# Nanobody substitutions against a bacterial NIPSNAP protein

The target was a bacterial NIPSNAP protein.

Target sequence: MPFLVRAFPVLPGKENQLRQMATELAGPRTESVGGFYRNLGVSHESWFLQKTPQGDFIIVITQIDNAEKRAEEYAVRDDGFTEWFKARVRSLSGIDPDTQPLGPPTEQIFEWKPR

Starting nanobody, numbered sequentially along the chain: QVQLQESGGGLVMTGGSLRLSCAVSGRTFDSLTVAWFRQAPGKEREFVSGMLVGWGSTYSADSVKDRFTISRDKTKNTVYLQMNSLKPEDTAVYYCAASENYGAFFELKPSEFDYWGQGTQVTVSS

Predicted starting complex, target first:
Amino acid sequence: MPFLVRAFPVLPGKENQLRQMATELAGPRTESVGGFYRNLGVSHESWFLQKTPQGDFIIVITQIDNAEKRAEEYAVRDDGFTEWFKARVRSLSGIDPDTQPLGPPTEQIFEWKPR
Amino acid sequence: QVQLQESGGGLVMTGGSLRLSCAVSGRTFDSLTVAWFRQAPGKEREFVSGMLVGWGSTYSADSVKDRFTISRDKTKNTVYLQMNSLKPEDTAVYYCAASENYGAFFELKPSEFDYWGQGTQVTVSS
């Protein structure tokens, strides 16, 4: 199952709200986000906040098959949890998940493994 | 190497709408930060709305965020500002600006932008 790697801007002043979202997903929303990921075929997702002098990005690493098809499914979903999740994405990154859920594509250009 | 040309300004009644266009030529459109600024007579140039073009991420000043929408058309290398519910205080010369540095999207100040259009006048009458 391949990895999808994306980076999204974090709008100025939104770090605390991003961390609060992560806390909610790990706590009171853990069952909802679990169902959300299972329905989209996600087997693993991790978030990394990268802070730089010029601006902040969240790096999202997702283990998923057929990410483009799944992103289309995500874009059209409107259940209560998905709408909450999308609203947070809009407010924290300025991305519209209904039209551009994946952001610019990434390409793996190097990989090293031990024997 | 980036050139910007604004259009779409004019005279409109209070409550009306206008759509401004910023045609971008030169360097790769997708790597730019593009923003609209405006300047009323006797005032400093102020930020209106901006976009990190490759991501499609947008951010607008609080005074306009419920009325103005920034968008793009990648096939035409053009950024738009849809202005609805216009008020007399929106009267200004509107400038399109661009930076090749993504960091400009996180500051949104005139000093962060190297390329500027000539401006287009928007006048909102009572």
């Amino acid at each position: 199952m391949p990895f999808l790697v994306r980076a999204f801007p974090v709008l100025p002043g939104k770090e605390n709200q991003l961390r609060q979202m992560a806390t909610e997903l790990a706590g009171p929303r853990t069952e909802s986000v679990g169902g959300f990921y299972r329905n989209l075929g996600v087997s693993h997702e991790s978030w990394f906040l990268q802070k730089t002098p010029q601006g902040d990005f969240i790096i999202v690493i997702t283990q998923i098959d057929n990410a483009e098809k799944r992103a289309e499914e995500y874009a059209v979903r409107d259940d209560g949890f998905t709408e909450w999740f999308k609203a947070r994405v809009r407010s924290l990154s300025g991305i519209d998940p209904d039209t551009q859920p994946l952001g610019p594509p990434t390409e793996q250009i190097f990989e090293w493994k031990p024997r | 190497q980036v050139q910007l040309q604004e259009s779409g300004g004019g005279l409109v009644m209070t409550g009306g709408s206008l759509r401004l266009s910023c045609a971008v030529s030169g360097r790769t459109f997708d790597s730019l930060t593009v923003a609209w600024f405006r300047q009323a007579p006797g005032k400093e140039r102020e930020f209106v709305s901006g976009m990190l073009v490759g991501w499609g991420s947008t951010y607008s000043a609080d005074s306009v965020k419920d009325r103005f929408t920034i968008s793009r058309d990648k096939t035409k290398n053009t950024v738009y500002l849809q202005m609805n519910s216009l008020k007399p205080e929106d009267t200004a010369v509107y400038y399109c600006a661009a930076s090749e540095n993504y960091g400009a999207f996180f500051e949104l100040k005139p000093s962060e932008f190297d390329y500027w259009g000539q401006g287009t006048q928007v006048t909102v009458s009572s």

All structures and binding effects here are computed predictions; none of these binders was made or tested.

## CDR3 and CDR2 on the target's strands and loops

Trial 1 made the substitution F106N in the binder's CDR3, where the phenylalanine had rested against the target's P9, Q54, G55 and F57. The predicted effect was negative, and the starting design remained the running best. The variant could not be placed reliably on the target. Asparagine is small and polar, so it probably could not replace a broad ring lying against proline, glycine and another aromatic residue.

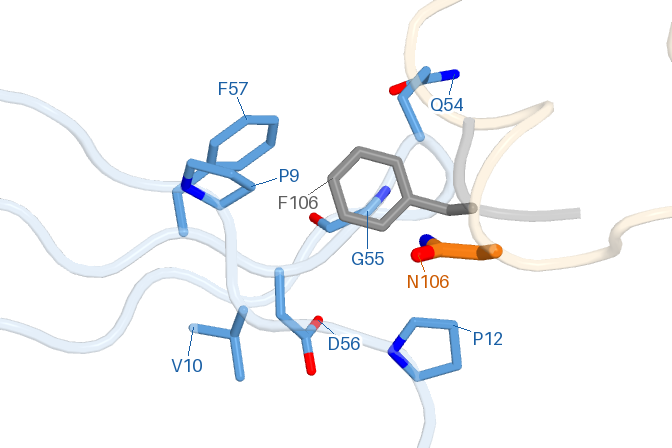
Binder substitution F106N near the target's P9, Q54, G55 and F57, with the old side chain in gray, the new one in orange and target residues in blue. In every panel, a dashed line is a polar contact in that particular model; some don't hold up in repeat predictions, and the text doesn't count them.

Trial 2 introduced S57N in CDR2. The binder's serine had hydrogen-bonded to the backbone of the target's S93 and lain against G94. This substitution was predicted to be severely damaging, and it left the binding arrangement uncertain. Asparagine can also form hydrogen bonds, but its longer, bulkier side chain may not have fitted so close to the target's main chain.

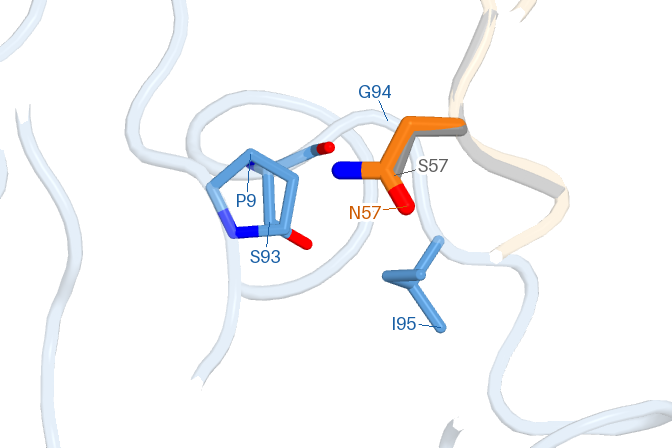
Binder substitution S57N, overlaid on the earlier pose, beside the target's S93 and G94.

In trial 3, G103E replaced a CDR3 glycine that had only grazed the target's Q54. The change was expected to hurt a great deal, and no dependable model of the complex emerged. The loss of so faint a contact hardly explains this. Glycine may have allowed a backbone turn or a close approach that a long, charged side chain did not.

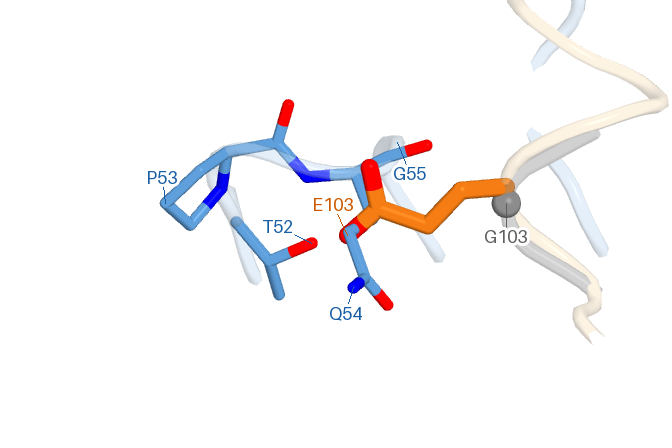
Binder substitution G103E, overlaid on the earlier pose, near the target's P53, Q54 and G55.

Trial 4 combined W55E in CDR2 with N101V and F106V in CDR3. The binder's W55 had hydrogen-bonded to the backbone of the target's A7 and nestled against F8, P9, F57 and P104, while its own backbone bonded to Q100. Binder N101 had brushed the target's Q54, and F106 had covered the patch described in trial 1. The predicted effect was strongly negative, with no trustworthy placement for the variant. Removing two large rings and bringing a charge to a mostly nonpolar surface was a plausible cause, though no single substitution could be blamed.

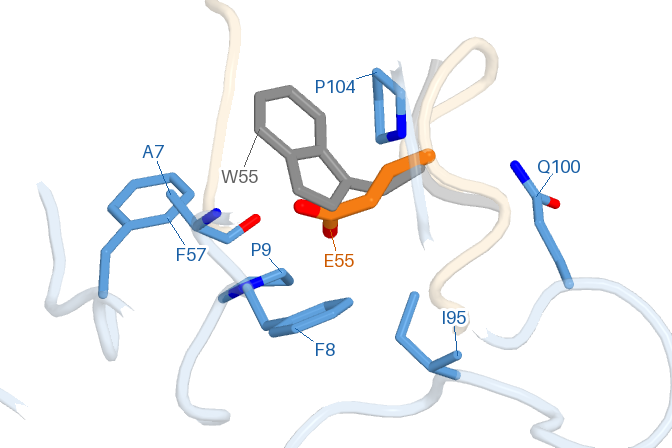
Binder substitution W55E, overlaid on the earlier pose, among the target's A7, F8, P9, F57 and P104.

Trial 5 brought together W55M, F105M and F106N. Besides the binder's W55 and F106, this changed F105, a CDR3 ring that had leaned on the target's P9 and L11. The set was predicted to be damaging, and its contacts could not be assigned with confidence. Methionine is hydrophobic, but it lacks a flat ring and tryptophan's hydrogen-bond donor. Since F106N had been unfavorable alone, however, the trial said little about either methionine.

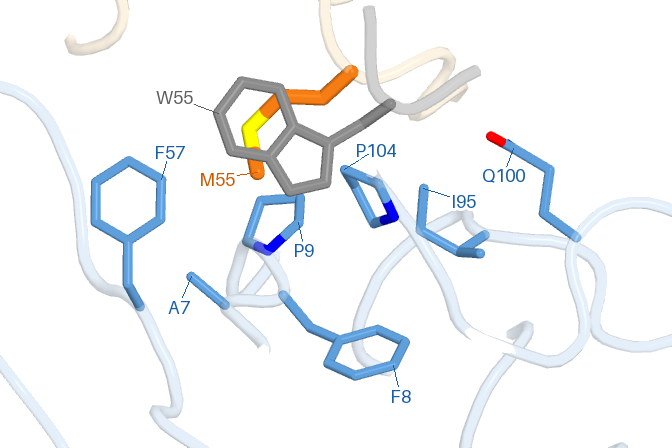
Binder substitution W55M with the target's A7, F8, P9, F57 and P104.

Trial 6 made L52N in CDR2, along with Y102W and G103I in CDR3. The binder's L52 had sat against the target's P9, Y102 had met F57, and G103 had skimmed Q54. Together the substitutions were expected to hurt badly, and the model did not settle on a clear binding mode. Lost nonpolar contact at position 52 or crowding in CDR3 could each have contributed. The starting design was still the running best.

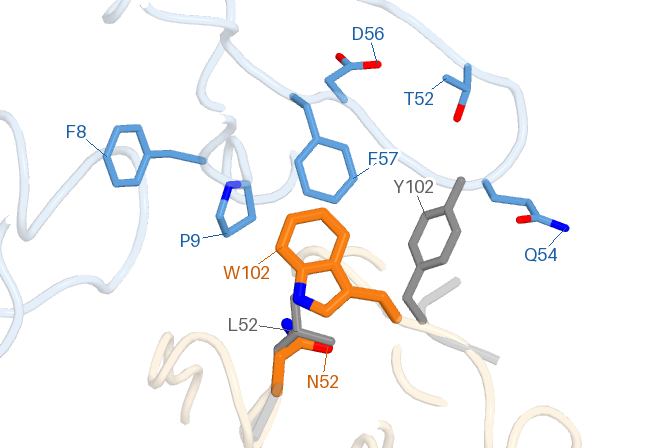
Binder substitutions Y102W and L52N, overlaid on the earlier pose, near the target's P9 and F57.

## The edges near the target's Q100 and P53

Trial 7 tested G56Y in CDR2, where the glycine had made only glancing contact with the target's G94 and Q100. The predicted effect was positive, and this variant became the running best. The new tyrosine lay against the target's Q100. There was evidently room for a side chain here, and the gain probably came from reaching a residue that glycine had scarcely engaged.

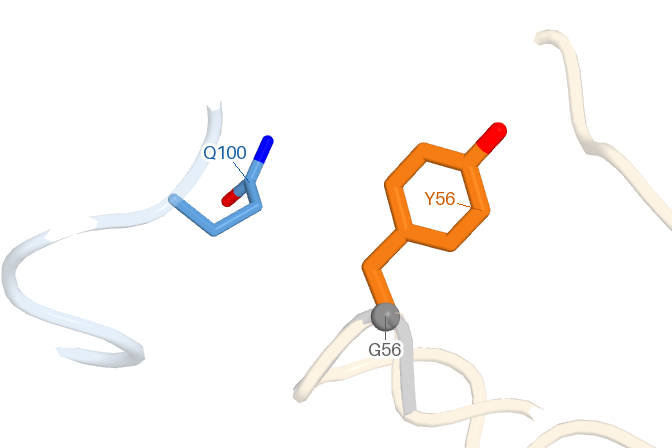
Binder substitution G56Y beside the target's Q100.

Trial 8 reversed a charge in CDR3 with E107K. The glutamate had made no consistent contact with the target. The substitution was predicted to be advantageous and joined G56Y in the running best. The lysine only brushed the target's P53, too little to explain the result. Longer-range electrostatics or an effect on the loop's shape may have been responsible.

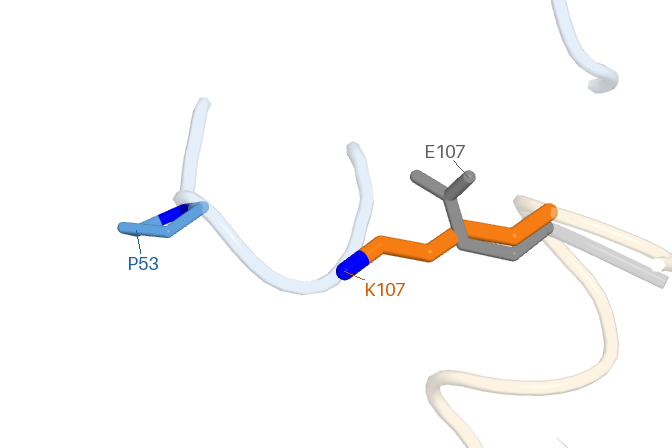
Binder substitution E107K near the target's P53.

## The patch around the target's P9 and the CDR2 rim

Trial 9 returned to the binder's F106 with F106S. In the running best, its ring still covered the target's P9, Q54, G55 and F57. A strongly negative effect was predicted, and the variant's position on the target was unclear. As with asparagine, the likely problem was that a small polar group could not stand in for the ring's wide nonpolar face.

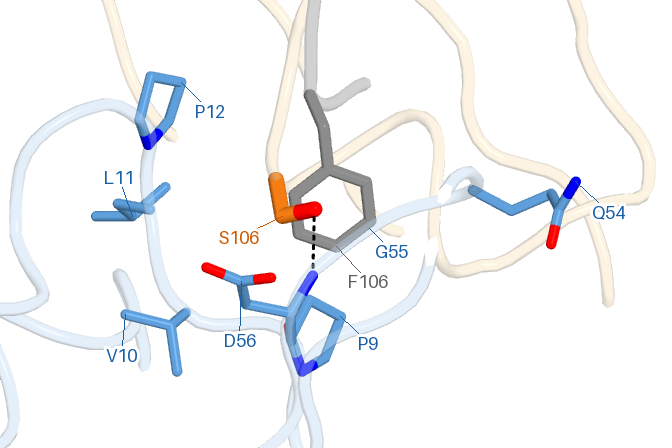
Binder substitution F106S near the target's P9, Q54 and G55.

Trial 10 combined T33V in CDR1 with G54P and Y56D in CDR2. The binder's T33 had no regular partner on the target, G54 by then just grazed the target's P104, and Y56 lay against Q100. The combination was expected to help, and all three substitutions were carried into the running best. The binder's new D56 hydrogen-bonded to the target's Q100, P54 still only grazed P104, and V33 made no lasting contact. Elsewhere, the binder's Y102 lost its packing against the target's F57.

Aspartate is a good acceptor for a glutamine amide, and proline may have stiffened CDR2, but their contributions and the valine's could not be separated. Tyrosine and aspartate had now both reached the target's Q100, suggesting that more than one chemistry suited position 56.

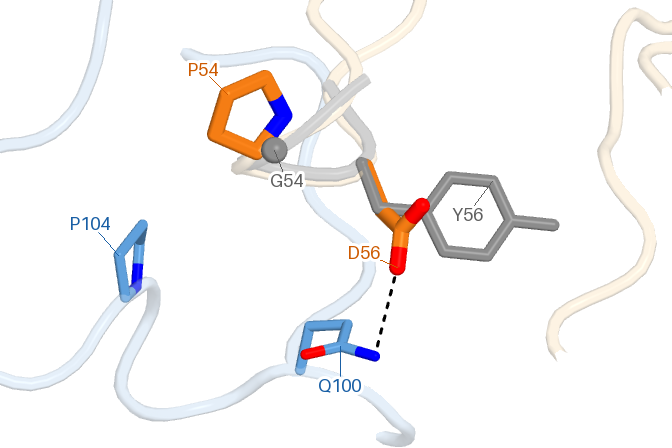
Binder substitutions Y56D and G54P with the target's Q100 and P104.

Trial 11 made S57T and Y59R in CDR2 and F105Y in CDR3. The binder's S57 had bonded to the backbone of the target's S93, Y59 had rested on L11 and P12, and F105 on L11. These changes were predicted to be highly damaging and gave no credible docked structure. Threonine's extra methyl group may have crowded the backbone contact, while arginine and tyrosine brought charge or polarity toward a nonpolar loop. Any of the three could have mattered.

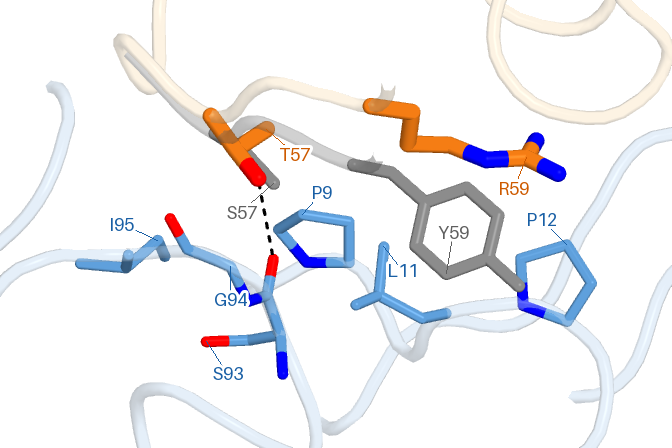
Binder substitutions S57T and Y59R near the target's L11, P12, S93 and G94.

## CDR1 and CDR3 outside the contact surface

Trial 12 introduced T28A in CDR1, at a threonine with no persistent target contact. The substitution was predicted to be tolerated, with essentially no change, and it was not carried forward. Alanine likewise stayed clear of the target, so the threonine's side chain probably contributed little to the interface.

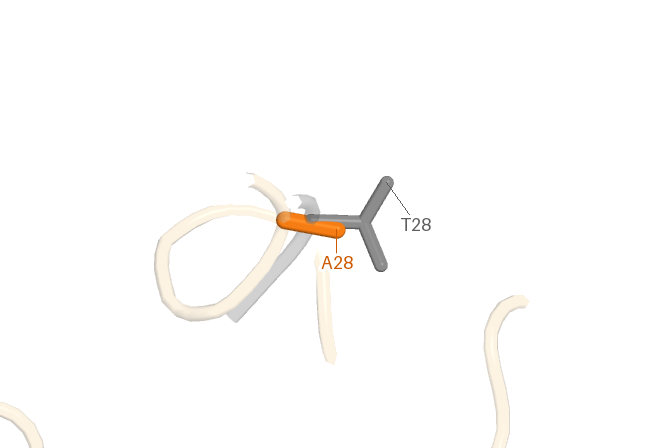
Binder substitution T28A, with no target residue close enough to be drawn.

Trial 13 tested Y102K in CDR3. Since trial 10, this tyrosine had also lacked any regular contact with the target. The predicted effect was sharply negative, and the complex could no longer be modelled reliably. Direct contacts did not account for this. The ring may have supported the shape of CDR3, or a positive charge may have been unwelcome there. A residue without target contacts was therefore not necessarily free to change.

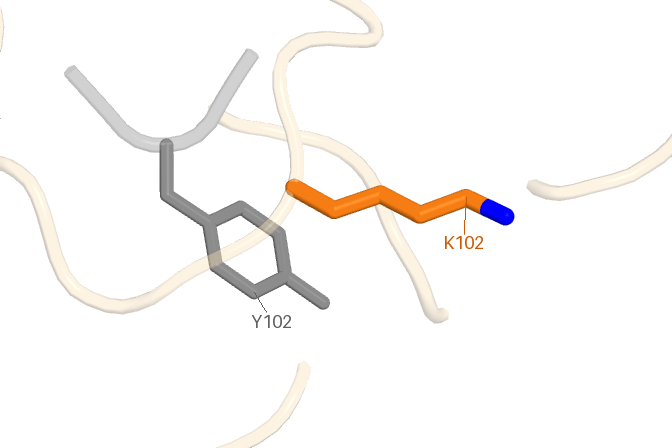
Binder substitution Y102K, overlaid on the earlier pose, with no target residue close enough to be drawn.

## The aromatic contacts with the target's P9 and F57

Trial 14 applied F106S again, now to the running best from trial 10, in which the phenylalanine kept its contacts with the target's P9, Q54, G55 and F57. Once more, the substitution was expected to hurt severely. This time the serine could be placed, and it made only faint contact with the target's P12, Q54, G55 and D56. The packing on P9 and F57 was gone, supporting the inference that this position needed a large nonpolar surface.

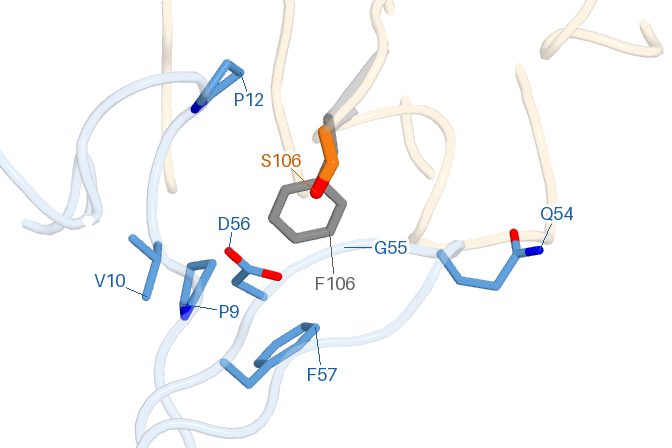
Binder substitution F106S with the target's P9, P12, Q54, G55, D56 and F57.

Trial 15 combined W55F and D56G in CDR2 with F113Y in CDR3. The binder's W55 had bonded to the backbone of the target's A7 and pressed against F8, P9, F57, I95 and P104. Binder D56 had hydrogen-bonded to the target's Q100, and F113 had no stable contact. The set was predicted to be damaging and was not kept.

The smaller ring of binder F55 retained the target's P9, F57 and P104 but lost F8, I95 and the bond to A7. Binder G56 merely skimmed the target's G94 and Q100, and Y113 stayed out of contact. The binder's S57 and F105 gained packing on the target's P9, and L108 on P12, but this apparently did not offset two lost hydrogen bonds and a smaller ring. The separate costs of the substitutions remained unknown.

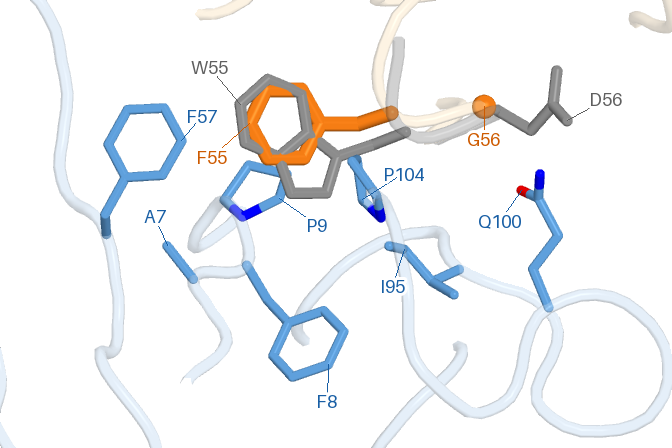
Binder substitutions W55F and D56G with the target's A7, F8, P9, F57, I95, Q100 and P104.

## The whole interface

The best design overall came from trial 10 and differed from the start by T33V, G54P, G56D and E107K. Its predicted binding was far better than the starting design's, although the modelled interface carried only moderate confidence.

Final sequence: QVQLQESGGGLVMTGGSLRLSCAVSGRTFDSLVVAWFRQAPGKEREFVSGMLVPWDSTYSADSVKDRFTISRDKTKNTVYLQMNSLKPEDTAVYYCAASENYGAFFKLKPSEFDYWGQGTQVTVSS

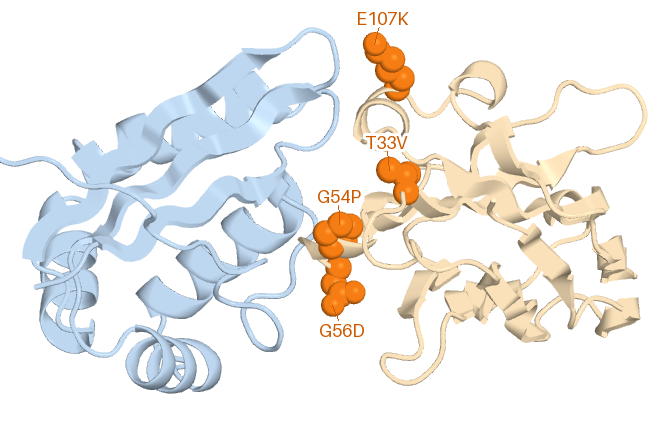
The final complex, with the target in pale blue, the binder in pale orange and the side chains that differ from the start as orange spheres.

The predictions favored large aromatic side chains on the target's strand surface around P9 and F57. Tryptophan at binder position 55 supplied both broad packing and a hydrogen bond to the backbone of the target's A7, though it was never replaced on its own. Phenylalanine at 106 had the most direct support. The binder's L52 added nonpolar contact with the target's P9, while Y59 and F105 covered L11, with Y59 also reaching P12.

At the rim, the predictions favored a small serine at binder position 57 for the backbone of the target's S93, next to the main-chain hydrogen bond between binder T58 and target G94. They also favored a side chain at 56 that reached the target's Q100, and lysine over glutamate at 107. Valine at 33 and proline at 54 were supported only as part of a combination.

The substitutions predicted to be worth avoiding were small polar residues at binder position 106, added bulk at 57 or at G103, and lysine in place of Y102.